Target, a DUF4258 domain-containing protein from Actinoplanes (possibly a single domain of it): MTATLTPAEQQEAERLLAGLHDRGYIDYEQHKTLTAGARVRHRGQQYPEAYRDGTGNIVAVTARNERDVELVVAYDKPRFEGMSRLTVLADYHVEVIG

Starting antibody Fv, heavy (VH) and light (VL) chains: VH: QVQLVQSGPEVKKPGASVKVSCKASGYTFTKYFISWVRQAPGQGLEWLGWIIAEYGATNYAQKFQGRVTMTTDTSTSTASMELRSLRSDDTAVYYCAREYDEDGTGGRDGFLGWFGPWGQGTLVTVSS VL: DIQMTQSPVSLSASVGDRVTITCRASQSVFRALNWYQQKPGRAPKLLIYYAHRLVTGGPSRFSGRGSETEFSLTISSLQPEDFATYYCQQGFVLPWTFGQGTKLEIK

Predicted starting complex, target first:
């Protein structure tokens, strides 16, 4: 993991990754422009409005095949106080911005 | 086994209010969002809004803003939806639904675009 | 609001047939498109999410395709229990919206 995470956030990222591995996803260093540490912006409103134009970093890239790519993303801020800033997203939910 | 069990049918007059409850079991209630969706007779499905079970934060479809209130009681794992100022075109079956969770890791932040388990539905009839 | 338009509105088919139902969005929803099955008097049931992913435990005869604005649901070999109304639903922008439904009947 290349993003700066607290120890609690690292544990959560590991839990999210374990869930993905149980579903047959395997870790990738890179998938197209998607790589750990990349800056991203969220697409759509399927997440709460605070994430609508939200930015963050990719923590991990996983895939089962070319069409089933899932990312662990750490957003810069959680949507609400007390919610995690980590989530699992399909690749089309983000665009790389830097 | 995840279950959402809703309160029984209601008959109301125009201008009244109705409160439909939805009791959850078989999962950690506070990990997930609950949406409410309705279906008028012979009509399609219409989303009313969602509530975050743990925090009580809500998002209502604009059409229902001002008339709907969604709440949760985490001690009983129950979500409720109240619709006020009822009209005859509010006659419908009202469903609660939990977000789908493929791997059982709990609700991911902000991923609210699909509905997994549904309650059995509550018919609300509004007639003079 | 994103309008979801399904086609056909109704369909008659025989057990064993391959059937395809289509859904069009008024603007791109990328792959945030779900399919539900609803039998009379019952709640809808999620079948397909993210356009192509079958829910865990779902029957493998159901498959989804598409992205952006054009989507389809295919049943490869129709079974007696598949007679139902099918709805598509976009989960990309609020409010979440559903297609008008496709009623599938057995001849």
């Amino acid at each position: 993991m290349t993003a700066t995470l607290t120890p609690a956030e690292q544990q959560e990222a590991e839990r999210l990754l374990a869930g993905l591995h149980d579903r047959g996803y395997i870790d990738y260093e890179q998938h197209k422009t998607l790589t750990a540490g990349a800056r991203v912006r969220h697409r759509g409103q399927q997440y709460p409005e605070a994430y609508r134009d939200g930015t963050g970093n990719i923590v991990a890239v996983t895939a089962r095949n070319e069409r089933d790519v899932e990312l662990v993303v750490a957003y810069d801020k959680p949507r609400f106080e007390g919610m995690s800033r980590l989530t699992v997203l399909a690749d089309y939910h983000v665009e790389v911005i830097g | 086994q995840v279950q959402l069990v809703q309160s029984g049918p209601e008959v109301k007059k125009p201008g009244a209010s109705v409160k439909v409850s939805c009791k959850a079991s078989g999962y950690t209630f506070t990990k997930y969002f609950i949406s409410w969706v309705r279906q008028a007779p012979g009509q399609g499905l219409e989303w009313l809004g969602w509530i975050i079970a743990e925090y009580g934060a809500t998002n209502y479809a604009q059409k229902f803003q001002g008339r709907v209130t969604m709440t949760t009681d985490t001690s009983t794992s129950t979500a409720s939806m109240e619709l006020r100022s009822l009209r005859s075109d509010d006659t419908a079956v009202y469903y609660c639904a939990r977000e789908y969770d493929e791997d059982g890791t709990g609700g991911r932040d902000g991923f609210l675009g699909w509905f997994g388990p549904w309650g059995q539905g509550t018919l609300v009839t509004v007639s003079s | 609001d994103i309008q979801m338009t399904q086609s056909p509105v109704s369909l008659s088919a025989s057990v064993g047939d391959r059937v395809t139902i289509t859904c069009r969005a008024s603007q791109s929803v990328f792959r945030a498109l779900n399919w539900y099955q609803q039998k009379p008097g019952r709640a809808p049931k999620l079948l397909i999410y993210y356009a192509h992913r079958l829910v865990t435990g779902g029957p493998s005869r159901f498959s989804g395709r598409g992205s952006e604005t054009e989507f389809s649901l295919t049943i490869s070999s129709l079974q007696p229990e598949d007679f139902a109304t099918y709805y598509c639903q976009q989960g990309f922008v609020l409010p979440w919206t559903f297609g008008q439904g496709t009623k599938l009947e057995i001849k």

The site mixes charged and aromatic side chains. In the starting model, the light chain meets target R43 to Q46, R64 to E70 and A90 to Y92, while the heavy chain reaches target R23, Y47, H93 and the loop from R79 to M83. Numbering is sequential along each chain and follows no antibody scheme.

All structures and effects on binding here are computed predictions, and none has been measured. Each candidate is built on the best design so far, the current lead, and compared with it.

## Candidate 1

The replacement is light F30->M, in CDR-L1, where the phenyl ring rests against target R43 and Y92.

Predicted affinity is much lower, and the model no longer places the antibody reliably. Methionine is hydrophobic but flexible, and probably cannot match the flat face that a ring offers to arginine and tyrosine.

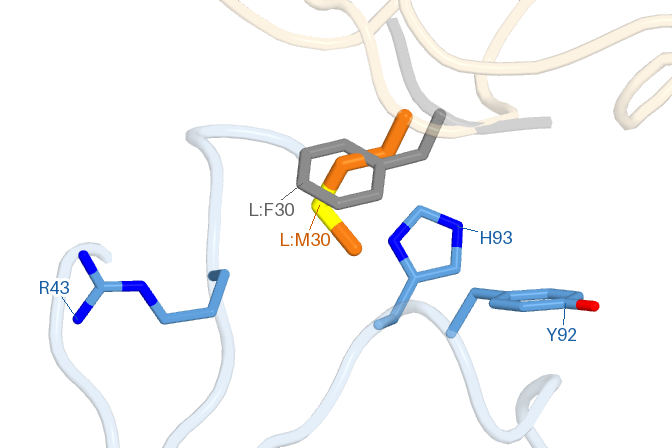
Light F30->M beside target R43, Y92 and H93, with the old side chain gray, the new one orange and the target blue. These views use one predicted model apiece and draw its polar contacts as dashes; a bond that most other predictions lack is treated as absent in the text.

## Candidate 2

This candidate combines heavy R108->L / light R53->P / light F92->I. Heavy R108 grazes target T87 and V88. Light R53 forms salt bridges with target D68 and E70, close to the like-charged target R64. Light F92 lies against target R43 and G44, with a backbone hydrogen bond to target Q45.

The result is a much lower predicted affinity, with no dependable pose. Losing the salt bridges or the ring could each be costly, but their effects cannot be separated here.

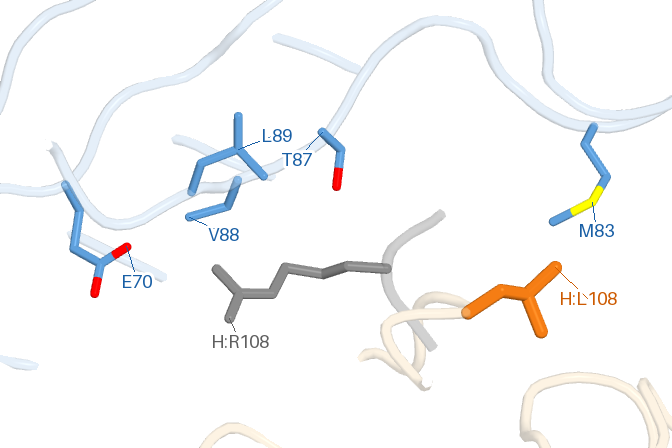
Heavy R108->L near target E70, M83, T87 and V88, with the variant laid onto the earlier pose.

## Candidate 3

The replacements are heavy E102->D / heavy G110->L / light R31->K. Heavy E102 leans on target R23, and heavy G110 skims target Y47 and R79. Light R31 pairs with target D91, touches target Y92 and hydrogen-bonds to the backbone of target R67.

Predicted affinity is lower and the pose is uncertain. Two replacements preserve charge, yet aspartate has less reach than glutamate, and lysine lacks arginine's spread of hydrogen-bond donors. Either could matter, as could the added leucine.

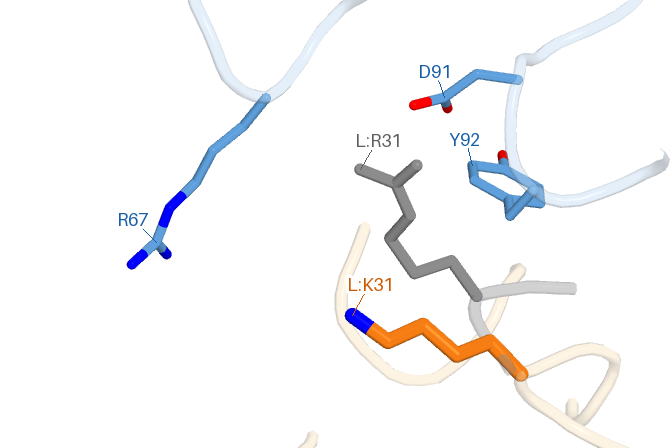
Light R31->K with target R67, D91 and Y92.

## Candidate 4

Heavy F111->N replaces a CDR-H3 ring that sits against target Y47 and H93.

Predicted affinity is about the same, so the lead stays. The asparagine only brushes target Q46 and Y47, while heavy D109 gains packing and a salt bridge with target R79. The ring seems dispensable, perhaps because the loop finds compensating contacts.

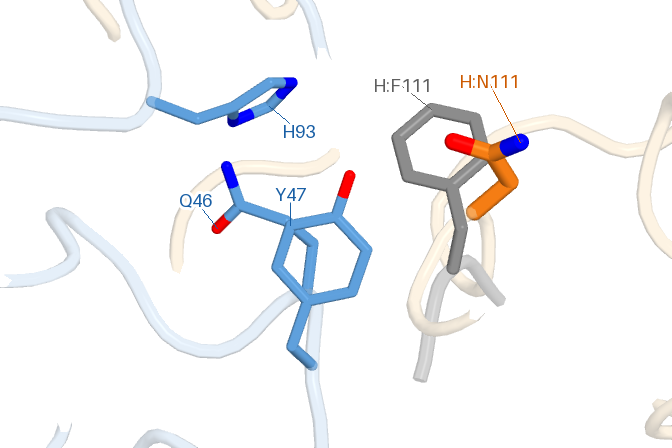
Heavy F111->N among target Q46, Y47 and H93.

## Candidate 5

Light F92->N changes the CDR-L3 residue that covers target R43 and G44 and bonds, backbone to backbone, with target Q45.

Here predicted affinity is far lower, and no convincing pose emerges. Asparagine could in principle make the same backbone bond, so the likelier loss is the broad ring surface, which may also hold that backbone in position.

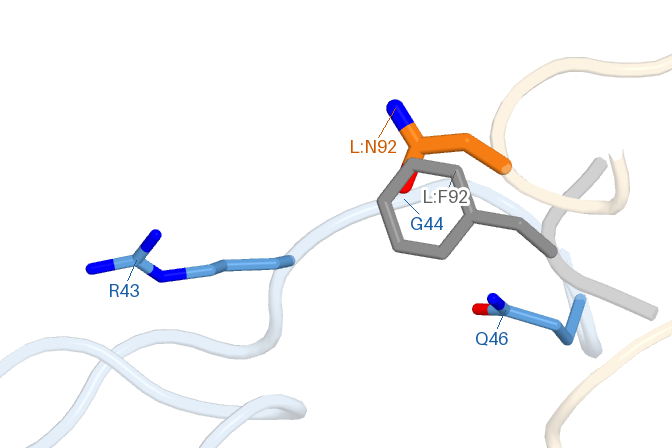
Light F92->N next to target R43, G44 and Q46.

## Candidate 6

Next comes heavy I52->V / heavy L112->Y / light R53->P. Heavy I52 and L112 make only glancing contact with target F80 and Q46, respectively. Light R53 bridges to target D68 and E70.

Predicted affinity is much lower, without a trustworthy pose. As in candidate 2, proline removes the positive charge from light 53 and constrains the backbone. That makes it a suspect, though the heavy replacements may contribute.

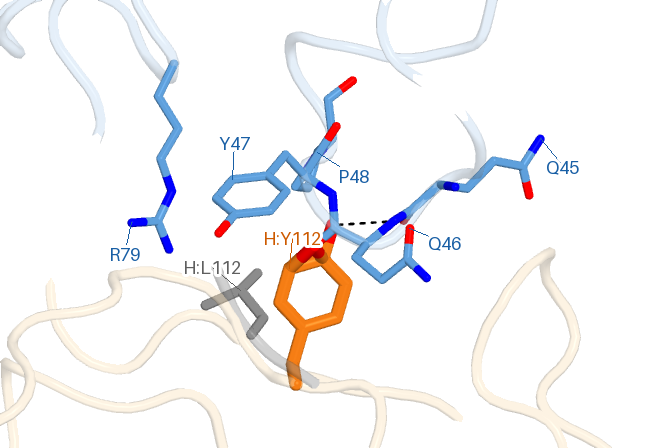
Heavy L112->Y near target Q45, Q46, Y47, P48 and R79.

## Candidate 7

Light R53->W changes only the CDR-L2 arginine that faces target D68 and E70, near target R64.

The model gives a much lower predicted affinity and cannot settle on a pose. Tryptophan is bulky and uncharged, so it cannot form the salt bridges. Together with the proline candidates, this suggests that pairing with the acidic patch outweighs any repulsion from target R64.

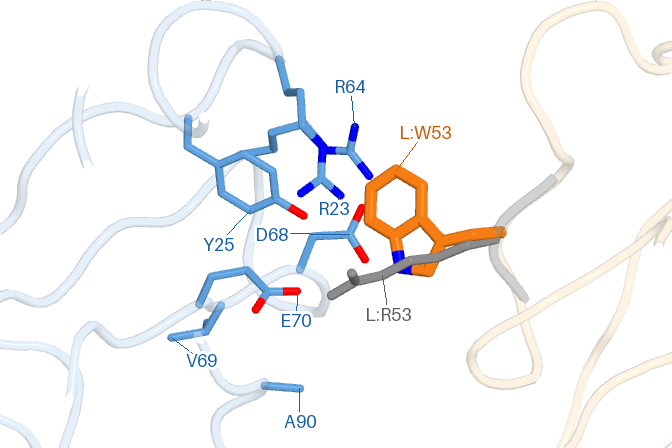
Light R53->W near target R64, D68, E70 and A90, with the variant laid onto the earlier pose.

## Candidate 8

This set is heavy D103->W / heavy G113->L / light H52->Q. Heavy D103 forms a salt bridge with target R23, heavy G113 just reaches target Q46, and light H52 hydrogen-bonds to target D68.

Predicted affinity ends up far lower, and the placement is unreliable. A charge pair is removed, a hydrogen-bonding group is altered and CDR-H3 gains considerable bulk. Any of these might be responsible.

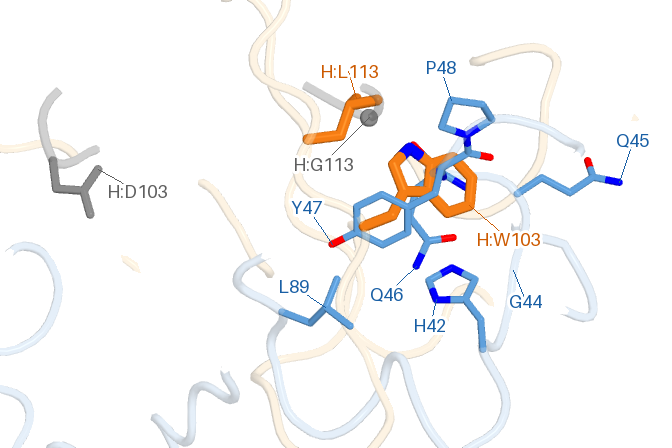
Heavy D103->W / heavy G113->L near target G44 to P48 and L89, with the variant laid onto the earlier pose.

## Candidate 9

Heavy G110->D puts an acid in place of the CDR-H3 glycine that lightly touches target Y47 and R79.

There is no clear change in predicted affinity, and the replacement is not kept. The aspartate finds no lasting partner. Heavy D109 gains packing and a hydrogen bond with target T87 while heavy F111 leaves target Y47, so the loop appears to trade one contact for another.

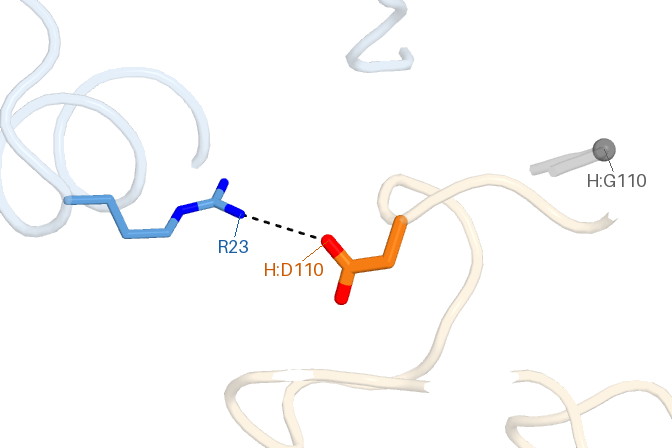
Heavy G110->D and target R23, with the old binder laid onto the new pose.

## Candidate 10

Heavy R108->G removes a long, charged side chain that makes marginal contact with target T87 and V88.

Predicted affinity is essentially unchanged, and so the lead remains. The glycine grazes the same residues and target Y47, and heavy D103 stops packing against target R23. This arginine apparently contributes little, which fits its sparse contacts.

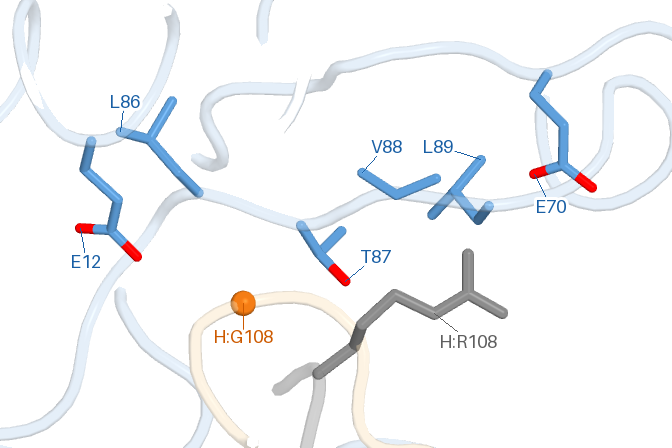
Heavy R108->G near target E12, E70 and L86 to L89.

## Candidate 11

The replacements are heavy F111->L / light F30->Y / light A32->D. Heavy F111 contacts target Y47 and H93, light F30 contacts target R43 and Y92, and light A32 scarcely reaches target Y92.

Predicted affinity is higher, and this candidate becomes the current lead with all three replacements. Light D32 hydrogen-bonds to target Q46, Y92 and H93 and nestles against the last two. Light Y30 preserves the ring contacts, while heavy L111 only skims target Q46. A short carboxylate suits this cluster of hydrogen-bond donors and is a plausible source of the gain, although it is not tested alone.

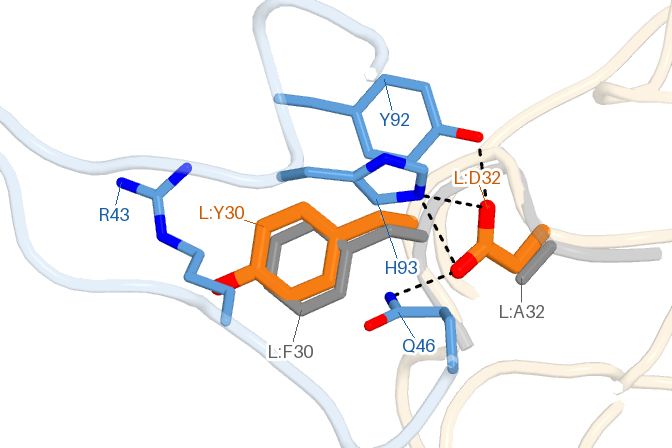
Light A32->D / light F30->Y with target R43, Q46, Y92 and H93.

## Candidate 12

Heavy W50->I changes a CDR-H2 tryptophan that, in the current lead, lies against target P48.

Predicted affinity is much lower. Isoleucine keeps no stable contact with the target, and farther away light H52 loses its contacts with target R67 and D68, while light R53 stops packing against target D68. Proline packs well on aromatic faces, and the distant losses suggest that the tryptophan helps set the angle of the whole antibody.

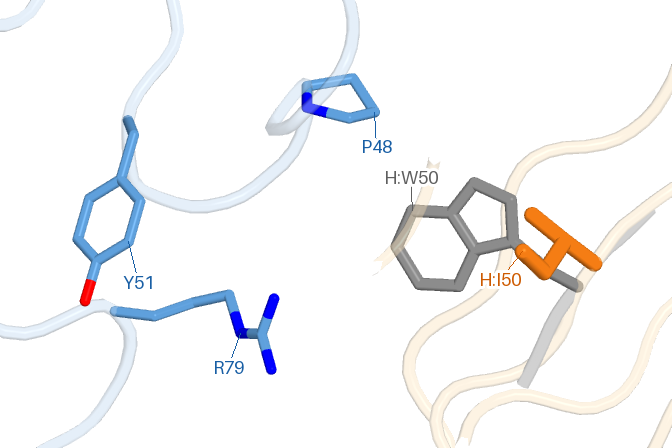
Heavy W50->I beside target P48, Y51 and R79.

## Candidate 13

Light D32->H replaces the aspartate that hydrogen-bonds to target Q46, Y92 and H93.

Far lower predicted affinity follows, with no well-defined pose. Histidine can form hydrogen bonds, but it is larger and lacks the negative charge. It probably neither fits the space nor satisfies the surrounding donors.

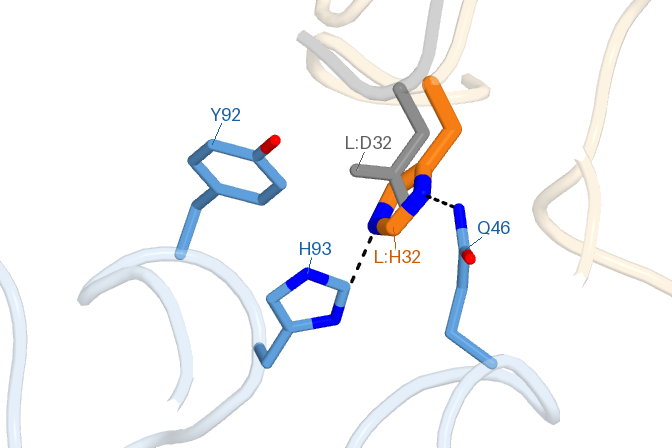
Light D32->H among target Q46, Y92 and H93.

## Candidate 14

This candidate carries heavy F33->H / light D32->S / light L94->K. In the current lead, heavy F33 rests on target P48, and light D32 bonds to target Q46, Y92 and H93. Light L94 touches target Q45 and hydrogen-bonds to it through the backbone.

Predicted affinity is lower. Light S32 still touches target Y92 but makes none of the hydrogen bonds, heavy H33 only brushes target R79, and light Y50 loses target H93. Light K94 retains the contacts with target Q45. Heavy R108 gains a salt bridge with target E70 but approaches the like-charged target R23. The lost hydrogen bonds and proline packing are both reasonable explanations.

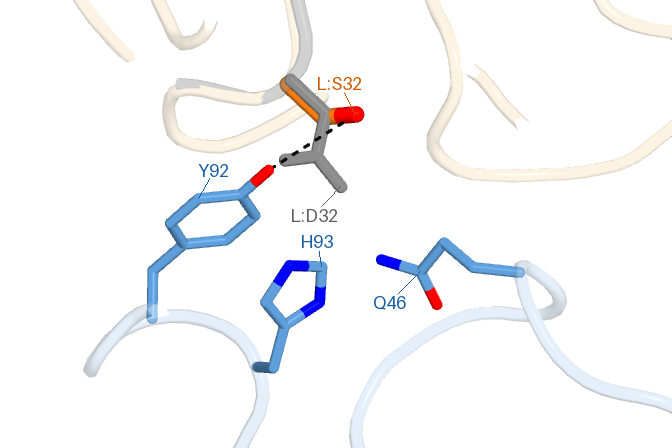
Light D32->S with target Q46, Y92 and H93.

## Candidate 15

Light Y30->D exchanges the ring lying on target R43 and Y92 for a small acid.

Predicted affinity is far lower, even though the aspartate forms a salt bridge with target R43. Packing is lost here and also between light D32 and target Y92, light F92 and target R43, and heavy A57 and target F80. Since methionine also fares poorly at light 30, an aromatic face seems to matter more than hydrophobicity alone or a complementary charge.

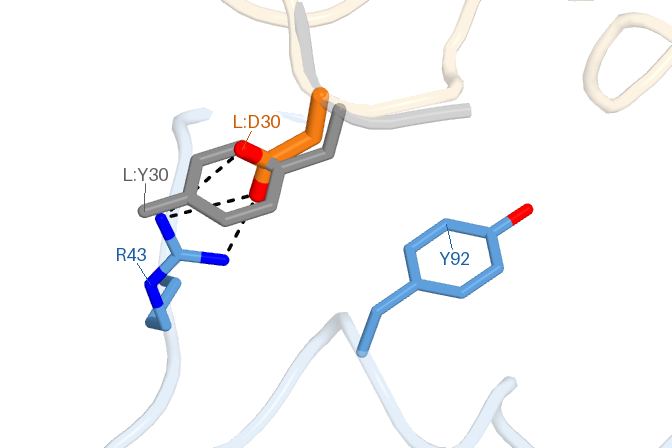
Light Y30->D beside target R43 and Y92.

## Candidate 16

Heavy G106->L adds a side chain at a CDR-H3 position that has no consistent contact with the target.

Predicted affinity is higher, making this the current lead. The leucine settles against target R23 and V88. Heavy D101 gains a salt bridge and heavy T105 a hydrogen bond, both with target R23, while heavy W50 picks up target F80 as heavy Y55 loses it. Leucine suits the valine and the aliphatic stem of the arginine, and replacing glycine may also steady the loop.

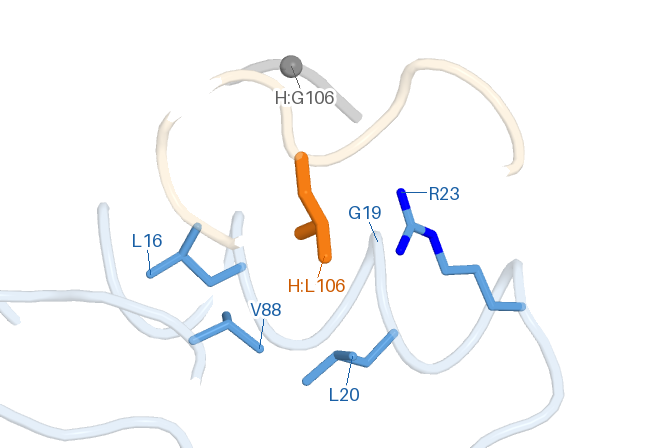
Heavy G106->L near target L16, G19, L20, R23 and V88, with the old binder laid onto the new pose.

## Candidate 17

The replacements are heavy Y55->L / heavy D109->P / light V93->Y. Heavy Y55 touches target M83, and light V93 touches target Q45. Heavy D109 now forms salt bridges with target R15 and R79, rests on target L16 and makes backbone hydrogen bonds with target T87 and V88, though it sits near the like-charged target E12.

Predicted affinity stays about level, and the set is not carried forward. Heavy L55 and light Y93 keep the same partners, but heavy P109 has no persistent contact. Heavy D101 and T105 lose their bonds to target R23, and heavy R108 its backbone bond to target R79. In return, heavy E102 pairs with target R23, and light D32 gains a backbone hydrogen bond with target Y92. The contacts do not explain why so many losses cost so little.

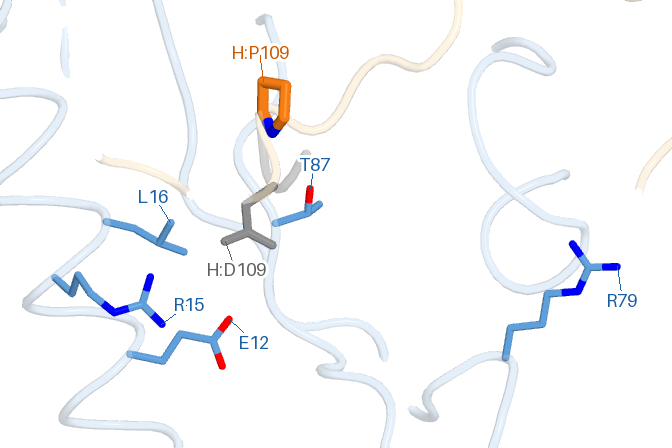
Heavy D109->P near target E12, R15, L16, R79 and T87.

## The resulting design

The best design overall is candidate 16, which carries heavy G106->L / heavy F111->L / light F30->Y / light A32->D. Its predicted affinity is much higher than that of the starting antibody, and the modelled interface is moderately confident.

Its sequence: VH: QVQLVQSGPEVKKPGASVKVSCKASGYTFTKYFISWVRQAPGQGLEWLGWIIAEYGATNYAQKFQGRVTMTTDTSTSTASMELRSLRSDDTAVYYCAREYDEDGTLGRDGLLGWFGPWGQGTLVTVSS VL: DIQMTQSPVSLSASVGDRVTITCRASQSVYRDLNWYQQKPGRAPKLLIYYAHRLVTGGPSRFSGRGSETEFSLTISSLQPEDFATYYCQQGFVLPWTFGQGTKLEIK

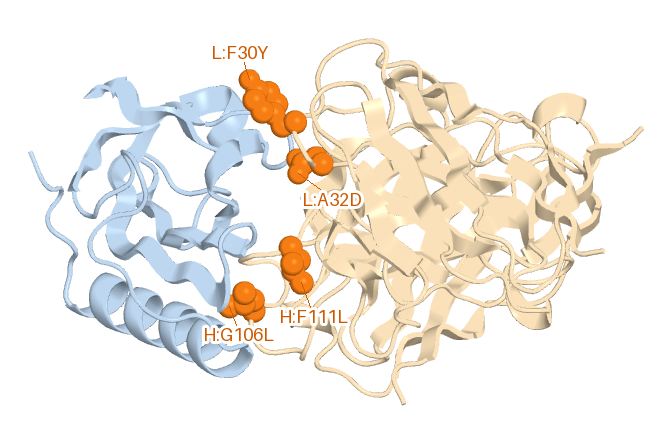
The whole final complex, with the target pale blue, the antibody pale orange and the side chains that differ from the start as orange spheres.

## What the predictions favor

On the light chain, the predictions favor aromatic rings at 30 and 92, against target R43 and its neighbors. They also favor an aspartate at light 32, among target Q46, Y92 and H93, and an arginine at light 53, facing target D68 and E70.

On the heavy chain, they favor tryptophan at 50, over target P48 and F80, and leucine at 106, against target R23 and V88. Acidic residues at heavy 101 and 103 also pair with target R23, though neither is tested alone. Heavy 108, 110 and 111 tolerate the single replacements tried, and heavy D109 may matter less than its many contacts suggest.

The changes to avoid are removing the rings at light 30, light 92 or heavy 50, neutralizing light 53, and putting a larger, uncharged residue at light 32. At light 30, even a new salt bridge does not make up for the lost ring in predicted affinity.